The target, a DUF6968 domain-containing protein from Hyphomicrobiales: MVIATRVLKLRGDNAEIPIRIFAPVEAERSWECTFEIGWPQGVQRKRAAGADAVQALEFALRLIGTLLYSSDLHEAGRLMWDQPGRGYGFPVPNTIRDRLIGDDARLL

The starting antibody Fv: VH: QVQLVQSGAEVKKPGASVKVSCKASGYTLEAFYMHWVRQAPGQGLEWMGYIDPYNGKTKYNEKFKGKATMTSDTSASTAYMELSSLRSDDTAVYYCARDGYESVRSFAYWGQGTTVTVSS VL: DIVMTQSPSTLSASVGDRVTITCKASQSLSKPPAWYQQKPGKAPKLLISDTSKLQSGVPSRFSGSGSGTEFTLTISSLQPDDFATYFCQQSSFGIFTFGQGTKLEIK

Predicted structure:
């Protein structure tokens, strides 16, 4: 059950990288929020856990940001939301805030 | 077909500057970073840095900060690297290079190299 | 800073020999390395990316392997066209570092 979508693009050919976030669900001892990143080489499916649905969602957003900023496509300058160098609108853990670019560095 | 064609060899005196060009064809210049790599005579390869031709942002290897200036002209599909305050140990072959679509952290395309000779 | 150290610096071999060139990183690599071939007066040519991914048009006698801090390039049966200098390259943390090179000479 997808609750949010963002589509990133590759510079040059505008190939799409969809990011899909699913509704948090209650698990046995936690809440879990699943998301998918549609990389060119295949879909990456991950989940984050939290004490409640809000925390699971927040941690999922931070994990998406981490995966984007540590990706080879980001490091090669190929990944963009609307324009190169503007960031992707996802937060990251404090330990990697220095990787943020563009609007992400200014607003997150 | 992707091609990177560099300007010709240069002979300079110490203290001068030199600007090497790298004309790109077969792709849109501003879609990829352009890297510069140095090779001194009989030596290995040294990454100097890159420019993002879309917005002019650069990243330099610390060794070359203040020595090299990377620029681009997207209307001419050309990247440039300028060396200032030349010394004899700046004598080298200078390459431009671009990553590959599938090998984004590797240099799949190289210019033919530009020999810069600095002699008194 | 990550230092890439190649061994040997020079390797003498005959056509038909199997050769191995080693590249050692000063710390574990988070990104898989690449290998280049360079002939005198020519630009480097990418042979292998991502530790072991053979580039299009590169003969299958070339192979790469390794993990952590130690990586190898192997040529299973040397051909005359293979006498050249070989470089490894790492790209962790947005910094590109090459090994010092291995010159492969005809015996």
């Amino acid at each position: 059950m997808v609750i949010a979508t963002r589509v990133l693009k590759l510079r040059g050919d505008n190939a799409e990288i969809p990011i899909r976030i699913f509704a948090p669900v209650e698990a046995e001892r936690s809440w879990e929020c699943t998301f998918e990143i549609g990389w060119p080489q295949g879909v990456q499916r991950k989940r984050a856990a939290g004490a409640d649905a809000v925390q699971a969602l927040e941690f999922a957003l931070r994990l998406i940001g981490t995966l984007l900023y540590s990706s080879d496509l980001h490091e090669a300058g190929r990944l963009m939301w609307d324009q190169p160098g503007r960031g992707y609108g996802f937060p990251v853990p404090n330990t990697i805030r220095d990787r943020l670019i563009g609007d992400d560095a200014r607003l997150l | 077909q992707v091609q990177l064609v560099q300007s010709g060899a240069e002979v300079k005196k110490p203290g001068a500057s030199v600007k090497v060009s790298c004309k790109a064809s077969g792709y849109t210049l501003e879609a990829f970073y352009m890297h510069w790599v140095r090779q001194a005579p009989g030596q290995g390869l040294e990454w100097m840095g890159y420019i993002d031709p879309y917005n002019g942002k650069t990243k330099y290897n610390e060794k070359f900060k203040g020595k090299a200036t990377m620029t681009s002209d997207t209307s001419a599909s050309t990247a440039y690297m300028e060396l200032s305050s030349l010394r004899s140990d700046d004598t080298a072959v200078y390459y431009c290079a671009r990553d590959g679509y599938e090998s984004v952290r590797s240099f799949a395309y190289w210019g033919q190299g530009t020999t810069v000779t600095v002699s008194s | 800073d990550i230092v890439m150290t190649q061994s040997p610096s020079t390797l003498s071999a005959s056509v038909g020999d199997r050769v191995t060139i080693t590249c050692k990183a000063s710390q574990s690599l988070s990104k898989p390395p690449a290998w280049y071939q360079q002939k005198p007066g020519k630009a480097p040519k990418l042979l292998i990316s991502d530790t072991s991914k053979l580039q299009s048009g590169v003969p299958s006698r070339f192979s790469g392997s390794g993990s952590g801090t130690e990586f190898t390039l192997t040529i299973s049966s040397l051909q005359p066209d293979d006498f050249a200098t070989y470089f490894c390259q790492q790209s962790s943390f947005g910094i590109f570092t090459f090994g010092q090179g291995t010159k492969l000479e005809i015996k």

The site centers on a helical stretch of the target bearing Asp72, Glu75 and Ala76, together with loop residues including Arg11, Asp13, Gly77, Arg78 and Pro84. Antibody residues carry H: or L: for the heavy or light chain, target residues have no prefix, and each chain is numbered sequentially.

All structures and mutation effects here are computed, not measured. Each step mutates the best design so far, the incumbent, and is compared with it.

What comes of aspartate in place of H:Ala31 and arginine in place of L:Phe93? The alanine grazes Arg11, Gly12 and Arg78, while the phenylalanine has no lasting contact. The modelled interaction gets stronger, and both mutations are kept. H:Asp31 rests against Gly12. L:Arg93 makes a backbone hydrogen bond to Glu75 and a salt bridge with Asp98, despite sitting near Arg99. Better charge matching may explain the gain, though neither mutation is tested alone.

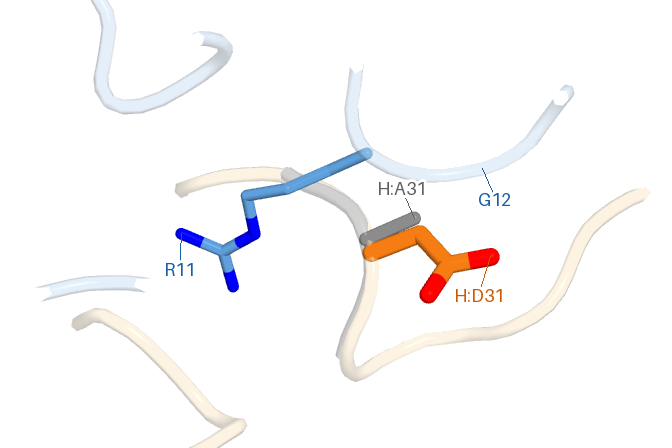
Aspartate in place of H:Ala31 near Arg11 and Gly12, with the old side chain gray, the new one orange and target residues blue. Here and below, any dashes link polar atoms that lie close in one sampled model; the text follows the consensus of the predictions, so the two can differ.

What about tryptophan in place of H:Tyr33, phenylalanine in place of H:Asp99 and glutamine in place of H:Tyr101? H:Tyr33 lies against Ala76 and Gly77, H:Asp99 forms a salt bridge with Arg78, and H:Tyr101 touches Asp13. The trio is predicted to strengthen binding and carries forward. H:Trp33 extends its coverage to Glu75, H:Phe99 meets Ala76, and H:Gln101 hydrogen-bonds to Asp13. Broader packing on the helix plausibly outweighs the losses, which include salt bridges to Arg78 and Glu75.

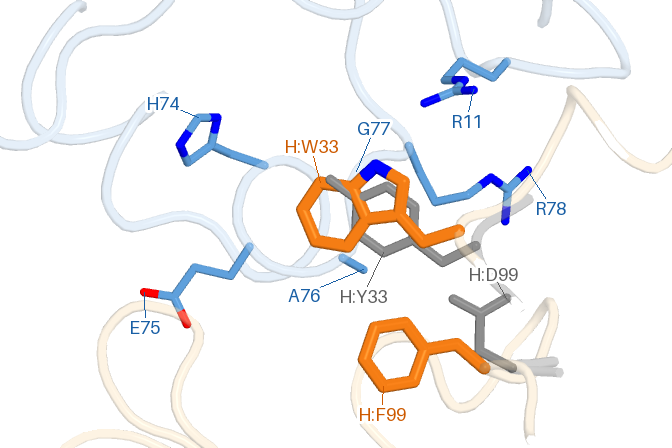
Tryptophan in place of H:Tyr33 and phenylalanine in place of H:Asp99, with Glu75, Ala76, Gly77 and Arg78.

How does the design respond to phenylalanine in place of H:Trp33 and tyrosine in place of L:Lys31? The tryptophan covers Glu75 through Gly77; the lysine pairs with Asp72 and hydrogen-bonds to the Ser70 backbone. The change is computed to be strongly unfavorable, so the incumbent stays. No reliable pose emerges, leaving the smaller ring and the missing charge as possible causes.

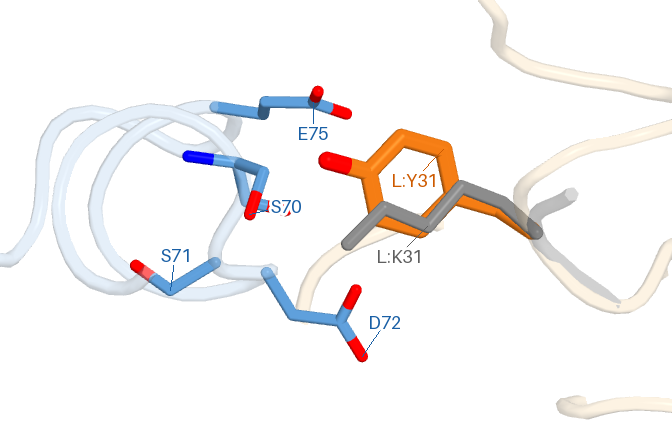
Tyrosine in place of L:Lys31, overlaid on the incumbent's pose, with Ser70, Asp72 and Glu75.

What follows from asparagine in place of H:Tyr54 and arginine in place of H:Gly100? The tyrosine leans on Pro84, and the glycine brushes Arg78. The modelled interaction gets much weaker, and both are dropped. The antibody cannot be placed with confidence. Losing the ring against proline could hurt, as could introducing a bulky positive side chain near Arg78.

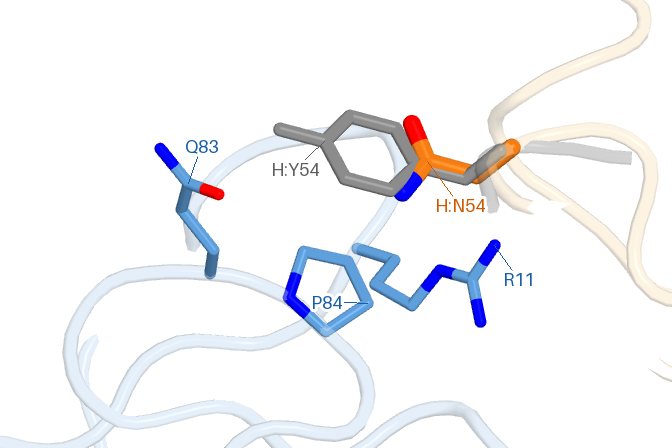
Asparagine in place of H:Tyr54, with Arg11, Gln83 and Pro84.

What does tyrosine in place of H:Gln101 do? This reversion in CDR-H3 replaces a hydrogen-bond partner of Asp13. Predicted binding is about the same, and the incumbent keeps glutamine. The tyrosine only skims Arg78, which suggests that the Asp13 bond contributes little.

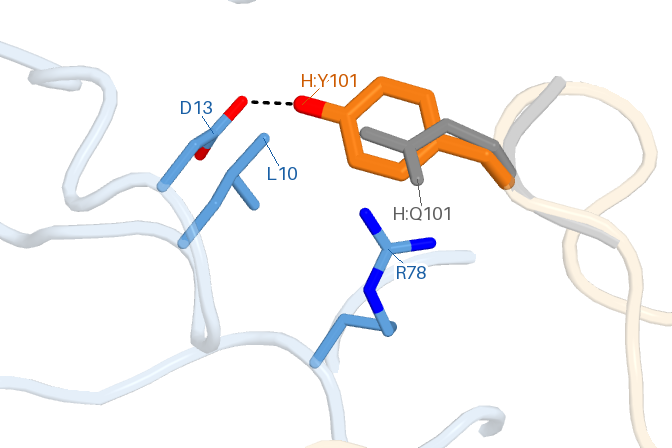
Tyrosine in place of H:Gln101, with Leu10, Asp13 and Arg78.

What happens with alanine in place of H:Val104, tyrosine in place of L:Lys31 and isoleucine in place of L:Phe96? The valine touches Asp72, the lysine engages Asp72 and Ser70, and the phenylalanine has no persistent target contact. Together they are predicted to weaken binding greatly, and none is kept. There is no dependable pose to inspect. Both variants with L:Tyr31 fare badly, which points toward the lysine without isolating it.

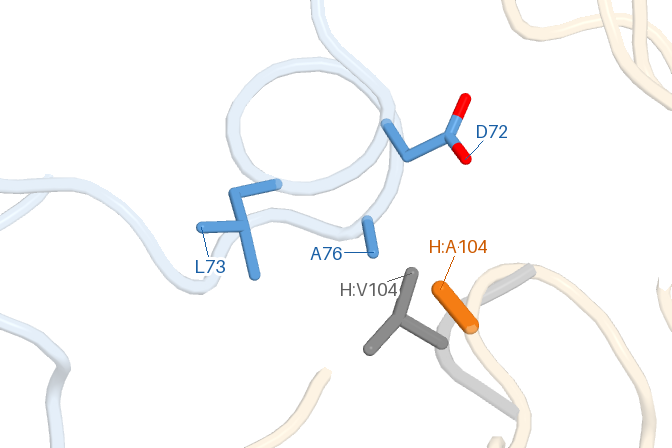
Alanine in place of H:Val104, overlaid on the incumbent's pose, with Asp72, Leu73 and Ala76.

How do tyrosine in place of H:Glu30, glutamate in place of H:Lys57 and asparagine in place of H:Arg105 fare? H:Glu30 makes a backbone hydrogen bond to Arg11, H:Lys57 has no regular target partner, and H:Arg105 lies against Asp72 in a salt bridge. The set is computed to be unfavorable and is discarded. H:Tyr30 keeps the backbone bond, H:Glu57 remains unengaged, and H:Asn105 hydrogen-bonds to the Asp72 backbone. The lost salt bridge is the likeliest cost, apparently not repaid by a new backbone bond from H:Gln101 to Arg78.

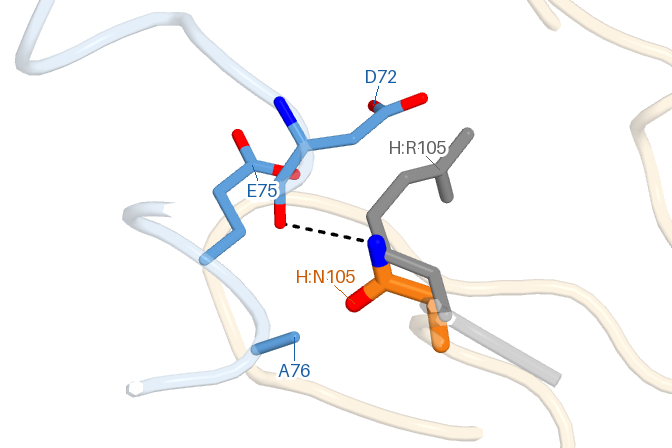
Asparagine in place of H:Arg105, with Asp72, Glu75 and Ala76.

What is the effect of phenylalanine in place of H:Trp33 with valine in place of H:Gln101? The tryptophan spans Glu75 through Gly77, and the glutamine bonds to Asp13. The modelled interaction gets weaker, leaving the incumbent unchanged. H:Phe33 reaches only Ala76 and Gly77, while H:Val101 grazes Arg78. Since the Asp13 bond seemed dispensable earlier, the smaller ring is the likelier cause, although valine may contribute.

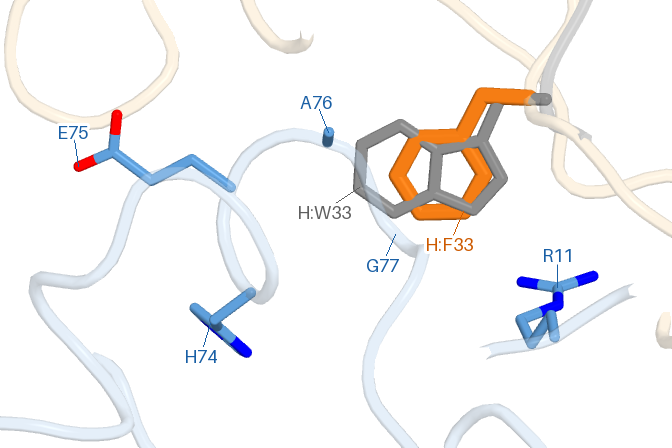
Phenylalanine in place of H:Trp33, with Glu75, Ala76 and Gly77.

What about leucine in place of H:Trp33 and glutamine in place of H:Asp52? The tryptophan lies over the end of the helix, and the aspartate forms a salt bridge with Arg11. This pair is computed to be highly unfavorable and is set aside. The pose is too uncertain to interpret, but removing both an aromatic surface and a negative charge could undo two anchors.

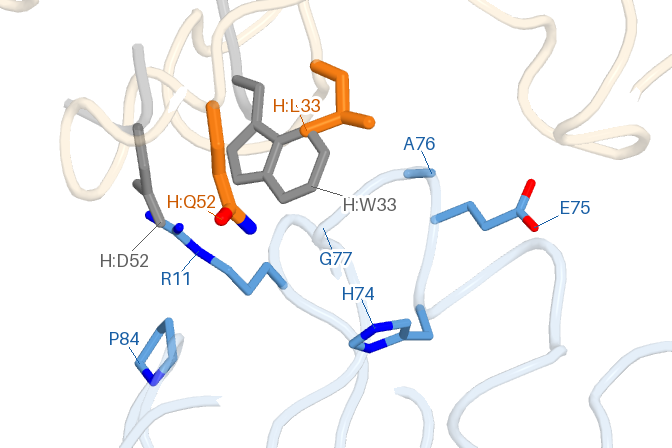
Leucine in place of H:Trp33 and glutamine in place of H:Asp52, with Arg11, Glu75, Ala76 and Gly77.

What results from glycine in place of H:Asp52 and phenylalanine in place of L:Arg93? The aspartate pairs with Arg11; the arginine pairs with Asp98 and touches Arg99. The step is predicted to weaken binding sharply, and the incumbent stands. No trustworthy pose is found. Neither replacement can form a salt bridge, a plausible explanation, though their shares cannot be separated.

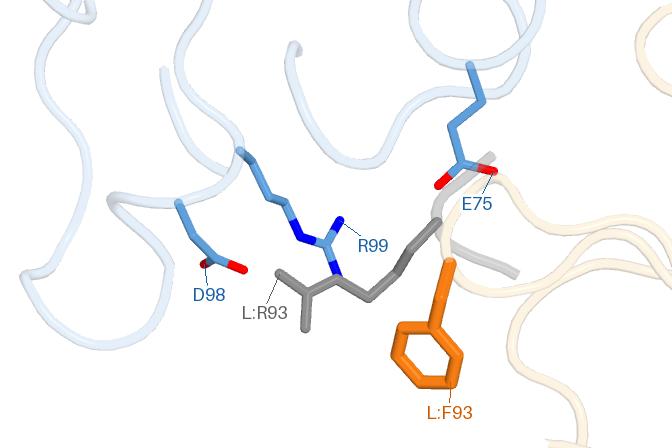
Phenylalanine in place of L:Arg93, overlaid on the incumbent's pose, with Glu75, Asp98 and Arg99.

How does phenylalanine in place of H:Trp33 combine with aspartate in place of H:Phe99? Both old residues touch Ala76, and the tryptophan also meets Glu75 and Gly77. The modelled interaction gets weaker, so neither is adopted. H:Asp99 regains its salt bridge with Arg78 and several other contacts return, but H:Phe33 again misses Glu75. Packing on the helix appears to matter more than that charge pair.

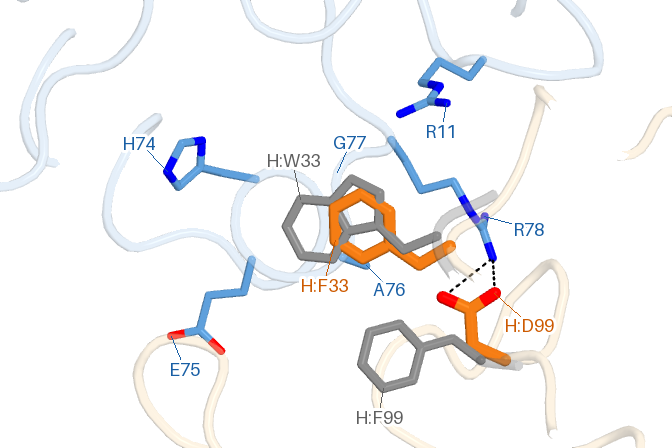
Phenylalanine in place of H:Trp33 and aspartate in place of H:Phe99, with Glu75, Ala76, Gly77 and Arg78.

What does leucine in place of H:Phe99 do? The phenylalanine, in CDR-H3, sits against Ala76. The mutation is computed to be favorable and joins the incumbent. Leucine keeps that contact, L:Arg93 recovers its backbone bond to Glu75, and L:Asp50 is no longer close to the like-charged Asp72. A smaller nonpolar side chain may let the surrounding loops settle better.

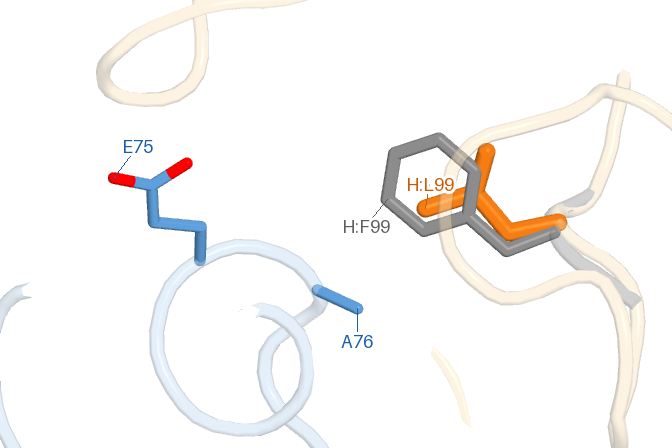
Leucine in place of H:Phe99, with Glu75 and Ala76.

What happens with arginine in place of H:Tyr54? This CDR-H2 ring rests on Pro84. The modelled interaction gets far weaker, and tyrosine stays. Arginine still touches Pro84 but brings positive charge near Arg11, and L:Lys31 loses its bond to Ser70. Repulsion probably contributes, and a preference for a ring here would also fit the earlier asparagine variant.

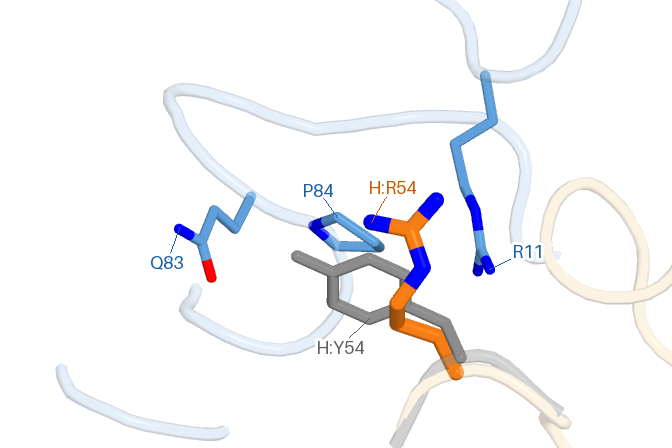
Arginine in place of H:Tyr54, with Arg11, Gln83 and Pro84.

How does tyrosine in place of H:Phe32 fare? The phenylalanine, in CDR-H1, lies against Arg78. Predicted binding is essentially unchanged, and the incumbent remains. Tyrosine makes the same contact, so its hydroxyl seems to add little.

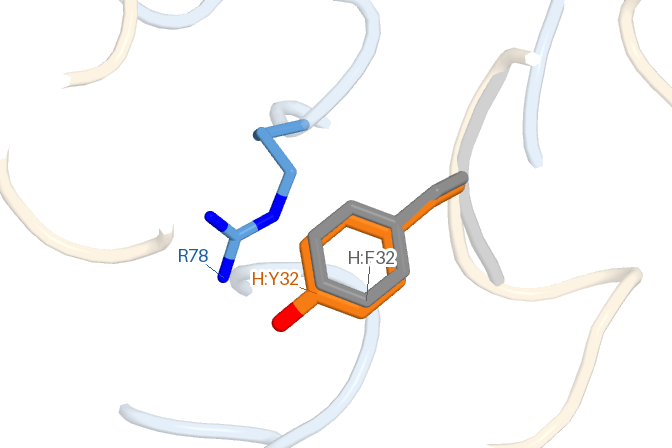
Tyrosine in place of H:Phe32, with Arg78.

What comes of glutamine in place of H:Trp33? The indole ring covers Glu75, Ala76 and Gly77. This mutation is predicted to weaken binding greatly and is rejected. Glutamine hydrogen-bonds to the backbones of Glu75 and Ala76 but packs only against Ala76, and the L:Lys31 bond to Ser70 disappears. Added polar bonds apparently cannot replace a broad, flat surface, consistent with the other substitutions here.

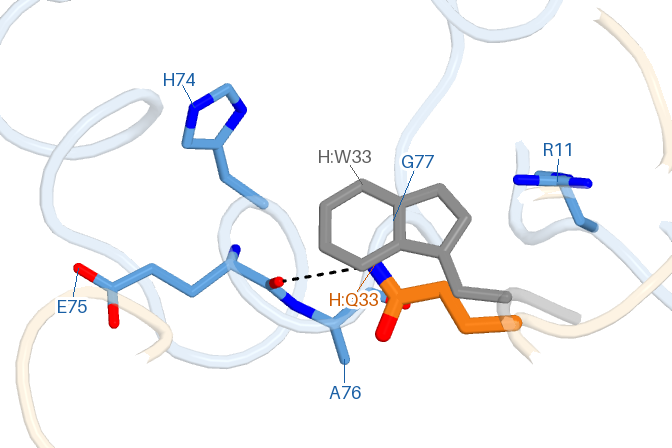
Glutamine in place of H:Trp33, with Glu75, Ala76 and Gly77.

What is the effect of arginine in place of H:Asp52? The aspartate, in CDR-H2, pairs with Arg11. The charge reversal is computed to be strongly unfavorable, and aspartate is retained. No convincing pose is available, but replacing attraction to Arg11 with repulsion is a likely cause. A need for negative charge also fits the glutamine and glycine variants.

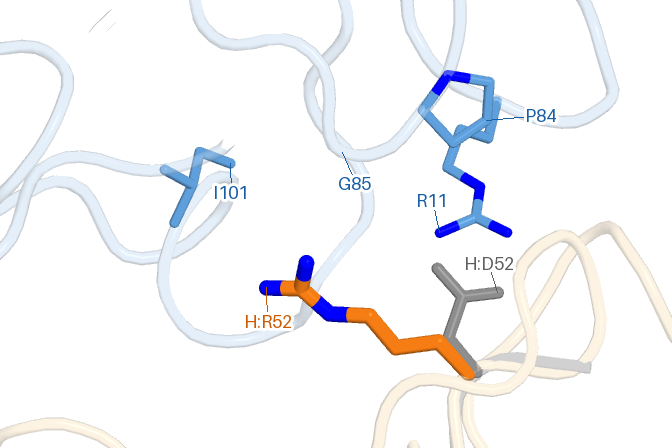
Arginine in place of H:Asp52, overlaid on the incumbent's pose, with Arg11, Pro84 and Gly85.

The best design in the series carries H:Asp31, H:Trp33, H:Leu99, H:Gln101 and L:Arg93. Its modelled interaction is far stronger than that of the start, and its interface is predicted with confidence.

Its sequence: VH: QVQLVQSGAEVKKPGASVKVSCKASGYTLEDFWMHWVRQAPGQGLEWMGYIDPYNGKTKYNEKFKGKATMTSDTSASTAYMELSSLRSDDTAVYYCARLGQESVRSFAYWGQGTTVTVSS VL: DIVMTQSPSTLSASVGDRVTITCKASQSLSKPPAWYQQKPGKAPKLLISDTSKLQSGVPSRFSGSGSGTEFTLTISSLQPDDFATYFCQQSSRGIFTFGQGTKLEIK

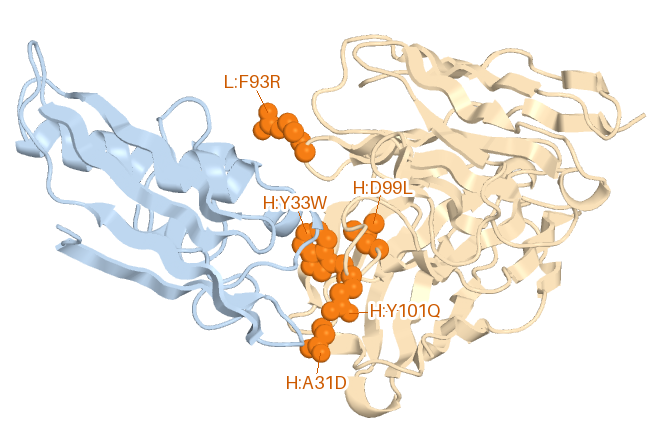
The whole final complex, with the target pale blue, the antibody pale orange and side chains that differ from the start as orange spheres.

Against this target, the predictions favor broad packing on the helix, flanked by matched charges. The clearest preferences are tryptophan at H:33 over Glu75 through Gly77, leucine rather than phenylalanine at H:99 against Ala76, aspartate at H:52 facing Arg11, and tyrosine at H:54 on Pro84. They also favor positive side chains at L:31 and H:105 for Asp72 and at L:93 for Asp98, although that evidence comes only from combined mutations. There is more freedom at H:32, which accepts phenylalanine or tyrosine, and at H:101, which accepts glutamine or tyrosine. The changes to avoid, by these predictions, are placing positive charge near Arg11, shrinking the ring at H:33 or trading it for hydrogen bonds, and removing the charged partners of Asp72.